# Designing a minibinder for a ferredoxin family protein

The target is a ferredoxin family protein, or possibly a single domain of one. Its binding site combines loop residues near the N-terminus, an acidic stretch followed by proline and methionine, a central cysteine-containing loop with its adjoining helix, and a leucine-rich C-terminal helix.

Target sequence: MAELVFEIKLDPNKCTGCGTCVDECPMGVYEIVTVGRKKQSRVKDLDMCLGCHTCELRCPYEAVKVYPPLEDLEKILQS

Starting binder, 91 residues in four helices: SLANVVDDATKDVVDATDGIDPDDDDEMEKAIDSLMDKVFKEHGDLIKDNPKLFMSVVMSRTAMKMPPKKSPKVNKILAKSHMKTMDELNN

A model of the two together, with the target as the first chain:
Amino acid sequence: MAELVFEIKLDPNKCTGCGTCVDECPMGVYEIVTVGRKKQSRVKDLDMCLGCHTCELRCPYEAVKVYPPLEDLEKILQS
Amino acid sequence: SLANVVDDATKDVVDATDGIDPDDDDEMEKAIDSLMDKVFKEHGDLIKDNPKLFMSVVMSRTAMKMPPKKSPKVNKILAKSHMKTMDELNN
């Protein structure tokens, strides 16, 4: 059985540093940092990610993508 | 099958927390811990084969089925239960 590996892509052009992903993630995957004068989210601990996609679902700016996509996880589950 | 376990666990999480005040952390944790202990006791062998898949889908469905005020608290407790169970299976 294939082991799941989760990946996260953050789009710094869309991210505002609002903190929604920090608040929604139960595993402490994200942190808010300041780059220059701009706040943004950064992945702090990817190994803690459970691939639940809640950060992606709740991000108001669509700046977060979690892989595999939830659709693919659902397909694996049904196979 | 694992698909059936995910379906049943998700429904049970929603049902078990229905009517519990999202701010009543103790009652929420009690309900979810009791449920998850039963789920892992009955279906641990299936879940153990792909525990990340089980939790990823249960948590994502929970976020979709519950109000945003409630689902993060529920998923935090689910994740805590998962980590405890993984410790037990690996030891």
């Amino acid at each position: 059985m294939a082991e799941l590996v989760f990946e996260i892509k953050l789009d710094p052009n869309k991210c505002t540093g609002c903190g929604t992903c920090v608040d929604e993630c139960p595993m402490g995957v994200y942190e808010i940092v300041t780059v220059g004068r701009k706040k943004q989210s950064r992945v702090k601990d990817l190994d803690m990610c459970l691939g639940c996609h809640t950060c992606e679902l709740r991000c108001p700016y669509e700046a977060v993508k979690v892989y595999p996509p939830l659709e693919d996880l659902e397909k694996i589950l049904q196979s | 099958s694992l698909a059936n376990v995910v379906d049943d666990a998700t429904k049970d999480v929603v049902d078990a927390t229905d009517g519990i005040d999202p701010d009543d952390d103790d009652e929420m944790e009690k309900a979810i811990d009791s449920l998850m202990d039963k789920v892992f006791k009955e279906h641990g062998d299936l879940i153990k084969d792909n525990p990340k898949l089980f939790m990823s889908v249960v948590m994502s469905r929970t976020a979709m089925k519950m109000p945003p005020k409630k689902s993060p608290k529920v998923n935090k407790i689910l994740a805590k239960s998962h980590m405890k169970t993984m410790d037990e299976l690996n030891n």

All structures and binding effects here are computed estimates, which only experiments could confirm. Each variant is compared with the template, the best design up to that point. Substitutions always refer to the binder.

## L53F, R61M and M83R

What happens when L53F and R61M in helix 3 accompany M83R in helix 4? The variant ranks far worse. Binder L53 nestles among target L4, L73, I76 and L77, whereas phenylalanine keeps only L4 and I76. M61 cannot form the salt bridge to target E74, and R83 gives up methionine's contact with target M27. Any of these losses could contribute.

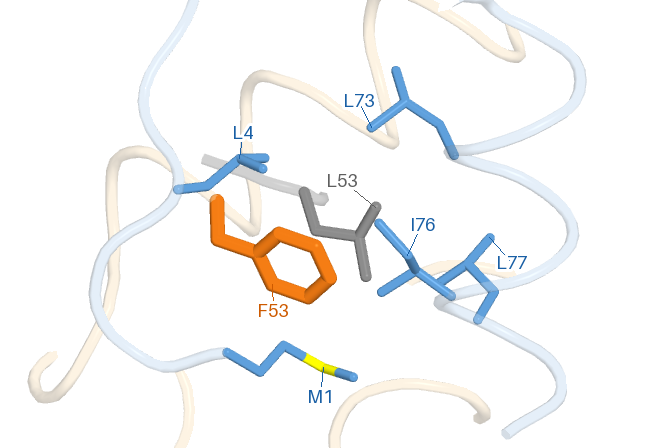
L53F beside target L4, L73, I76 and L77, with the old side chain gray, the new one orange and target residues blue. The close-ups each come from a single predicted structure, whose polar contacts are dashed; the discussion ignores those that don't recur across predictions.

## N50M and P72S

How does the pair N50M and P72S fare? It ranks better and becomes the template. In the loop before helix 3, binder N50 rests against target M1, while M50 grazes L4. In helix 4, P72 brushes target E24, and serine brushes D23 as well. Such faint contacts do not explain the gain.

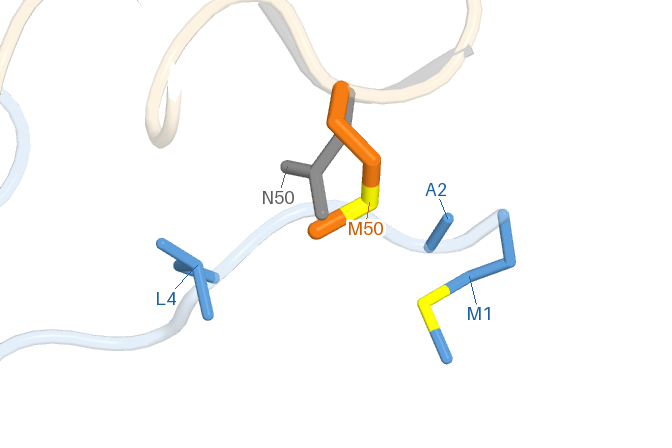
N50M near target M1, A2 and L4.

## A3K, K52F and N75Y

What do A3K, K52F and N75Y do to predicted binding? They weaken it. Binder position 3 moves from target L77 to Q78. F52 adds target A2 and L50 to lysine's partners, E3 and F6, and Y75 gains hydrogen bonds to target E24. However, binder S56, S60 and A63 lose their packing against target G51, C52 and T54, so gains at the edges may come at the center's expense.

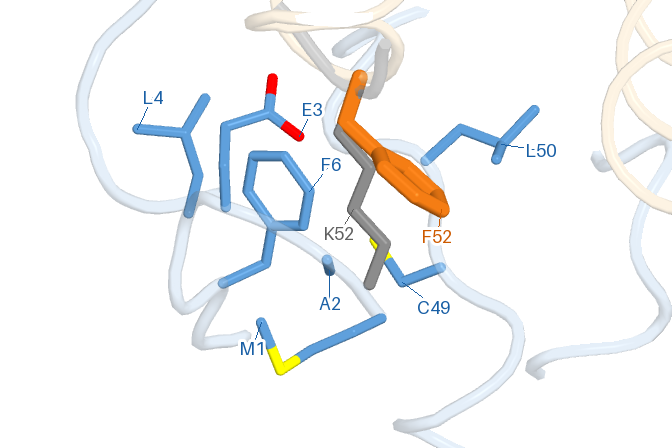
K52F among target A2, E3, F6 and L50.

## A63V and M64K

Do A63V and M64K, neighbors in helix 3, alter the ranking? It stays about level, and the template stands. V63 keeps alanine's contact with target T54 and adds L57, but loses the backbone hydrogen bond to R58. K64 only skims target L70, which methionine lay against. These effects may cancel, or each may be small.

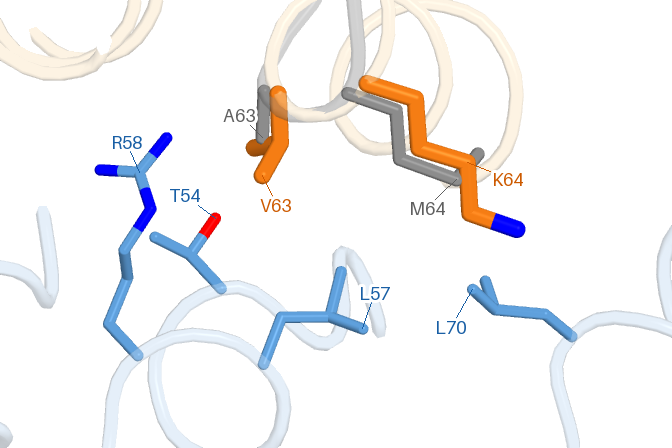
A63V and M64K facing target T54, L57, R58 and L70.

## D8N, V13I and V39T

What is the effect of D8N, V13I and V39T? Predicted binding is essentially unchanged, so none is kept. These positions in helices 1 and 2 make no lasting contact with the target before or after, which probably explains the indifference.

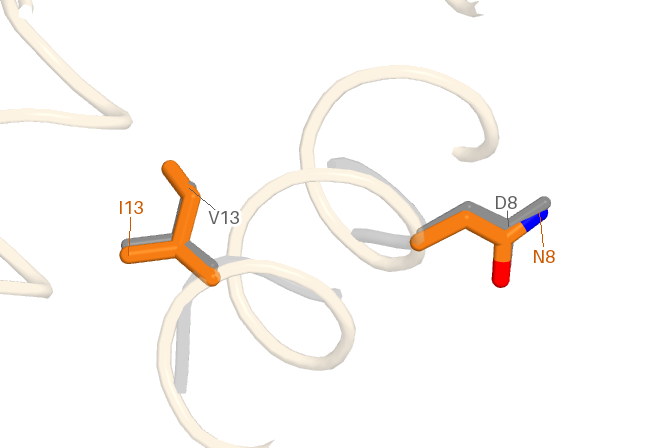
D8N and V13I, with no target residue near enough to draw.

## D49Q and L53Y

How does D49Q combined with L53Y compare? It underperforms in silico. Q49 brushes target M1, where aspartate had no stable partner. Y53 retains leucine's hydrophobic neighbors and adds hydrogen bonds to target E3 and the backbone of L77. Yet binder L2 loses target L77 and binder S60 loses target L70, suggesting that the larger ring disturbs the surrounding fit.

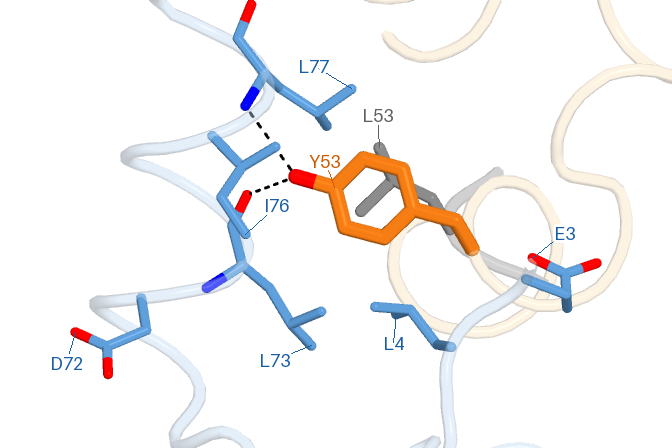
L53Y among target E3, L4, L73, I76 and L77.

## D25I, S34D and A63V

Where does a variant with D25I, S34D and A63V rank? It roughly ties with the template and is set aside. Positions 25 and 34, in helix 2, stay clear of the target. V63 again trades the hydrogen bond to target R58 for contact with L57, apparently an even exchange.

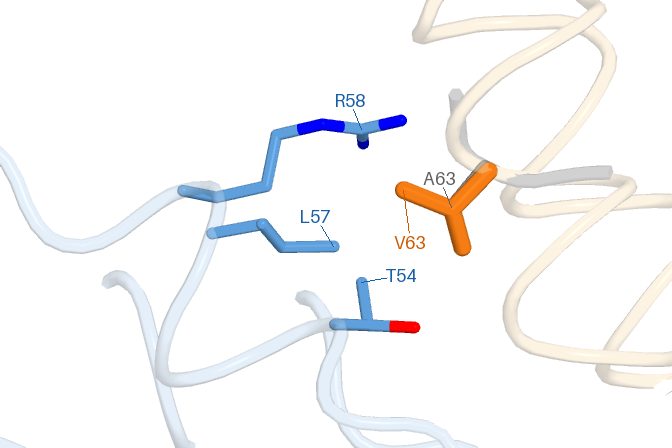
A63V beside target T54, L57 and R58.

## S34D, L35I and V39T

What follows from S34D, L35I and V39T, all in helix 2? The ranking hardly moves, and the template stays. Neither the old nor the new side chains engage the target, and the modelled interface is undisturbed.

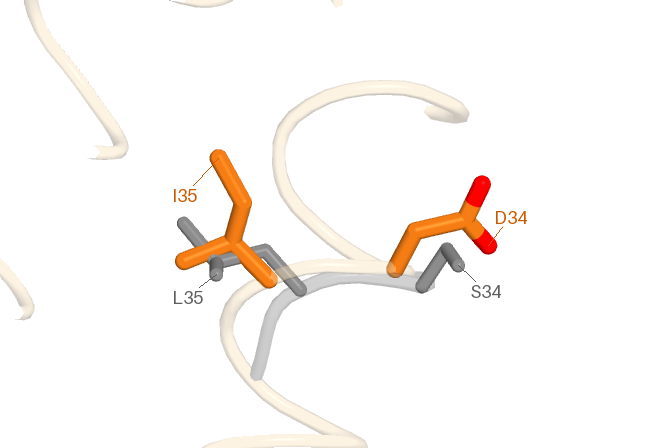
S34D and L35I, with no target residue within drawing range.

## M50N, K52R and V57L

What comes of M50N, K52R and V57L? Together they are predicted to impair binding. Restored N50, like methionine, only grazes the target's N-terminus. R52 exchanges target E3 for L4 and hydrogen-bonds to the backbone of C49, while L57 extends valine's contact with target L77 to L73 and E74. Meanwhile binder A63 loses target T54 and binder H82 loses target L50. The bulkier residues may shift helix 3, though undoing N50M could also matter.

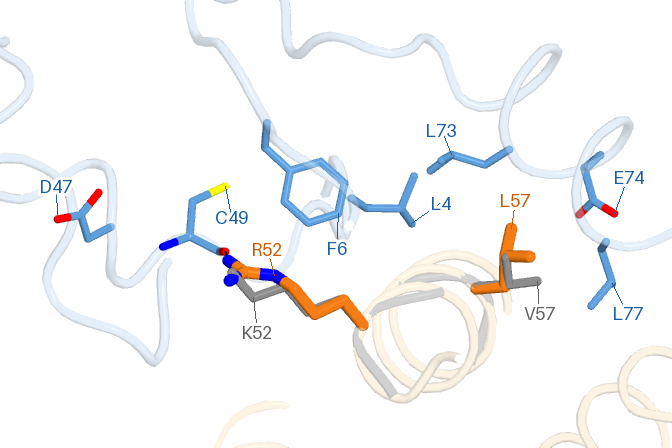
K52R and V57L with target L4, F6, C49, L73, E74 and L77.

## L53M, S72A and A79L

How do L53M, S72A and A79L perform together? Predicted binding is much weaker. M53 keeps all of leucine's partners, and A72, like serine, is only loosely near target E24. In helix 4, L79 reaches beyond target P26 to M27 and L50. Binder S56 and S60 lose their packing on the target's G51–C52 loop, although S56 gains hydrogen bonds there. Leucine may be too large at 79, but its effect is not isolated.

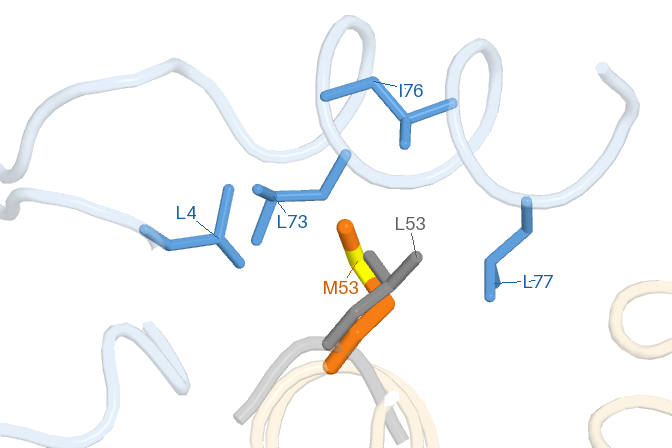
L53M among target L4, L73, I76 and L77.

## S56E and M64I

What do the helix 3 substitutions S56E and M64I bring? The variant ranks far below the template. Binder S56 lies against target G51, where the lack of a side chain allows a close approach. Glutamate pushes on to target F6 and L73, probably burying a charge in cramped, nonpolar surroundings. I64 holds target L70 more loosely than methionine does, and binder S60 loses target C52.

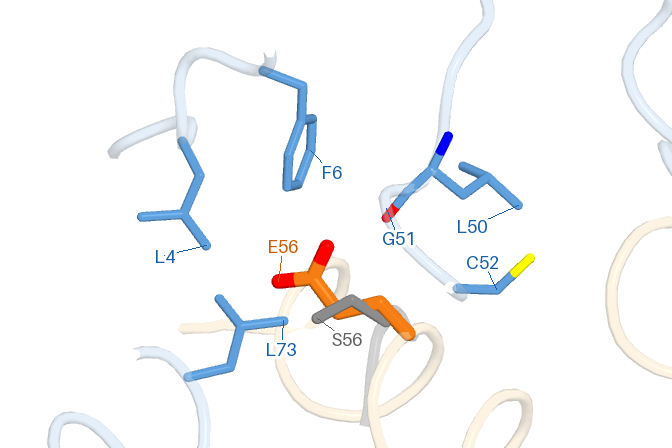
S56E near target F6, G51, C52 and L73.

## M50F, N75W and K76R

How does the binder respond to M50F, N75W and K76R? It underperforms badly in silico. F50 brushes target E3 instead of L4, and R76 repeats lysine's contacts with target P26 and the D23 backbone. W75 settles against target T54, which asparagine only skimmed, while binder A63 loses both T54 and R58. Tryptophan may be crowding helix 3 away; Y75 coincided with the same loss at T54.

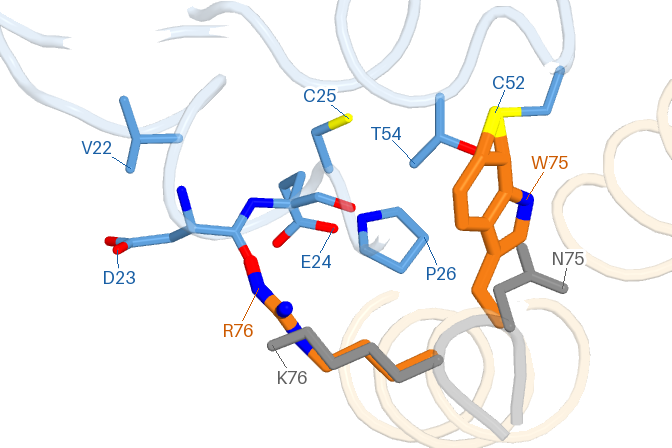
K76R and N75W near target D23, P26 and T54.

## M50I, S56L and N75F

What results from M50I, S56L and N75F? The ranking falls steeply. The complex cannot be modelled reliably, so the new contacts are unknown. In the template, binder S56 sits against target G51, while M50 and N75 touch the target only lightly. Overcrowding at 56 or 75 would fit earlier variants, but remains a guess.

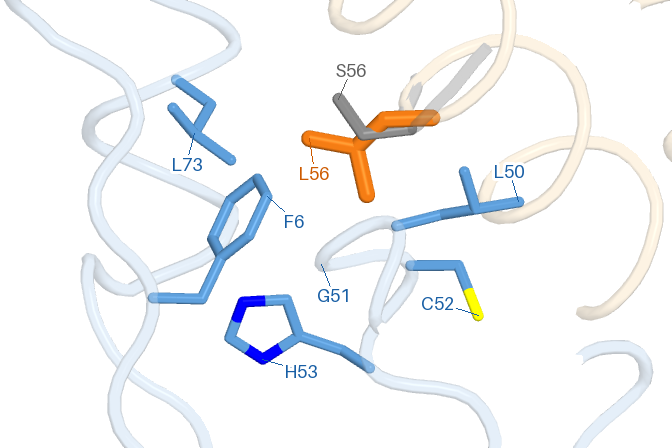
S56L near target F6, L50, G51, C52 and L73.

## V6I, K52I and V57Y

How do V6I, K52I and V57Y affect the design? They are predicted to impair binding severely. I6 keeps valine's contact with target L77, and I52 adds target L50 and a backbone hydrogen bond to E3. Y57 spreads from target L77 to L70 and L73, hydrogen-bonding to that helix's backbone. Yet packing is lost between binder S56, A63 and H82 and target G51, T54 and L50, respectively. As with V57L, extra bulk may lever the binder off the center.

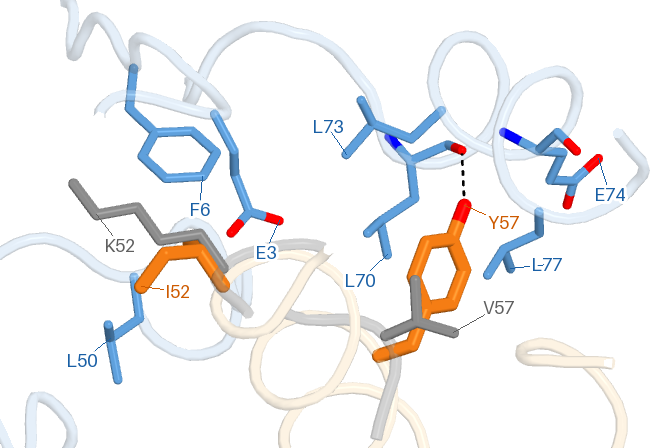
K52I and V57Y with target E3, F6, L50, L70, L73, E74 and L77.

## L2F, D49E and A79Q

Where do L2F, D49E and A79Q leave predicted binding? It is far weaker. F2 meets target L77 as leucine does, and position 49 remains unengaged. Q79 shifts from target P26 to M27, while binder M83 loses M27 and binder S56 loses its packing against target G51. Together with A79L, this suggests little spare room at 79.

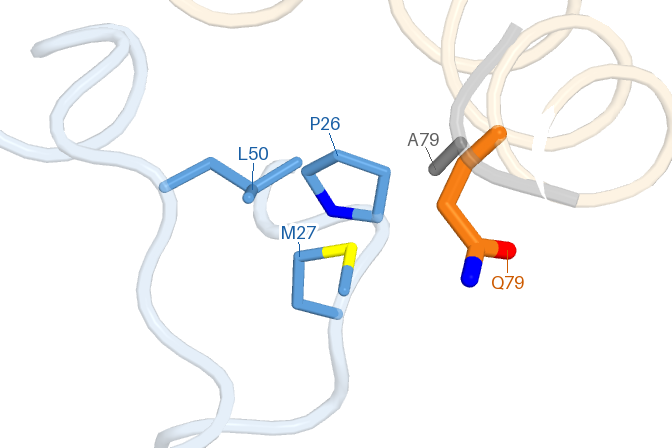
A79Q beside target P26, M27 and L50.

## S34D, A63L and T85N

What is the outcome of S34D, A63L and T85N? The variant outperforms the template in silico and replaces it. Positions 34 and 85 do not contact the target. L63 covers target T54 and L57, giving up alanine's hydrogen bond to R58. Valine made the same trade without benefit, so leucine's longer reach may fill this patch better. S34D appeared in two neutral variants, making A63L the likeliest contributor, although T85N cannot be excluded. Elsewhere, binder H82 loses target L50.

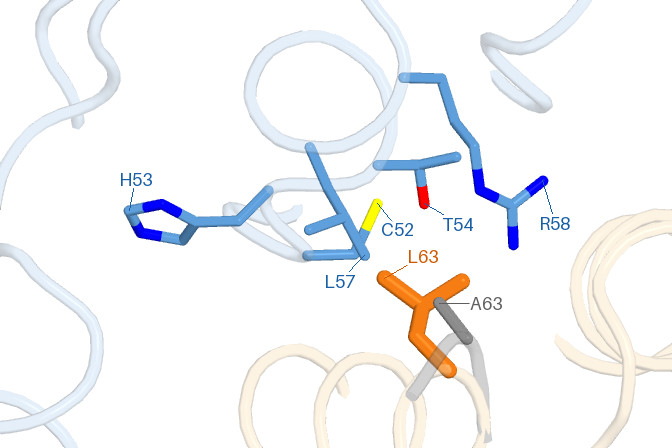
A63L beside target T54, L57 and R58.

## S56A, S72K and H82F

What changes with S56A, S72K and H82F? They are predicted to improve binding, and all three enter the template. A56 drops serine's contact with target F6 but stays against G51, with no hydroxyl to bury. K72 replaces hydrogen bonds to target E24 and R58 with a salt bridge to D23, lying along both D23 and E24. F82 regains target L50, which binder K52 and M55 now also contact. Each substitution suits its surroundings, but their shares cannot be separated.

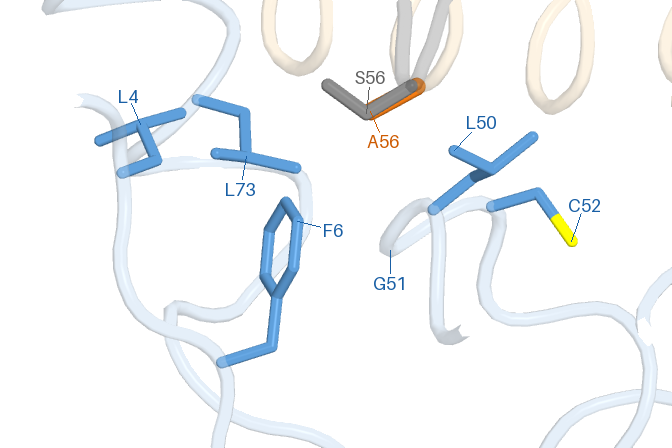
A56 replacing S56 near target F6, L50 and G51.

## L53Q and F82L

How does L53Q paired with F82L rank? It comes out far worse, so both are discarded. Polar Q53 keeps target L4 but loses L73, I76 and L77, and the smaller L82 no longer reaches target L50. Binder A3 also loses target L77. Weakening two separate hydrophobic patches plausibly explains the drop.

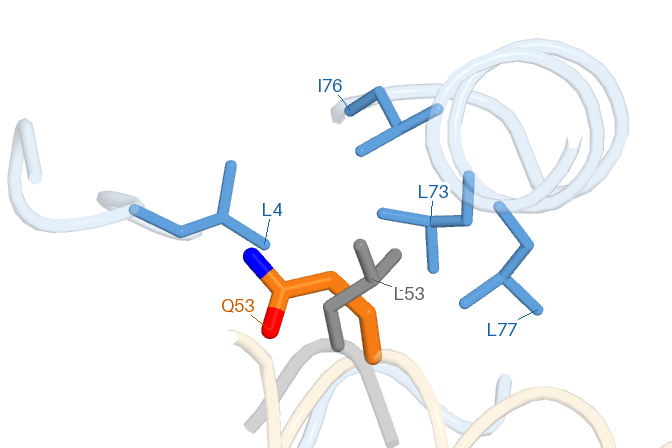
L53Q near target L4, L73, I76 and L77.

## The resulting design

The best design is the template completed by S56A, S72K and H82F. It ranks far better than the start, and its interface is predicted with confidence. Overall it carries S34D, N50M, S56A, A63L, P72K (by way of serine), H82F and T85N.

Final sequence: SLANVVDDATKDVVDATDGIDPDDDDEMEKAIDDLMDKVFKEHGDLIKDMPKLFMAVVMSRTLMKMPPKKSKKVNKILAKSFMKNMDELNN

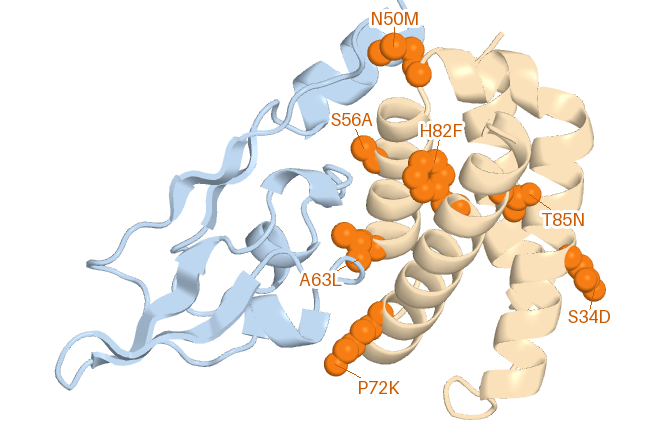
The final complex, with the target pale blue, the binder pale orange and side chains that differ from the start as orange spheres.

## What this target wants from a binder

The predictions favor a closely seated helix 3 with side chains of the right size, though every variant combines substitutions and single-position preferences are inferences. Leucine at binder 53 joins target L4 to L73, I76 and L77; every variant replacing it ranks worse. Binder L2, A3, V6 and V57 surround target L77. Position 56 favors a small residue, such as alanine, over target G51, and position 63 favors leucine against target T54 and L57. Binder M55, M59 and F82 cover target L50, while a small A79 at target P26 appears to leave room for M83 at M27.

Around these nonpolar patches, the predictions favor positive side chains: binder R61 opposite target E74, K72 and K76 at target D23, and K52 near target E3 and the backbone of D47 and C49.

They disfavor bulk at binder 56, 57 and 79, aromatic rings at 75, and a polar replacement at 53. Added contacts repeatedly fail to pay when packing at target G51, C52 or T54 is lost with them, and variants altered only away from the interface leave predicted binding about the same.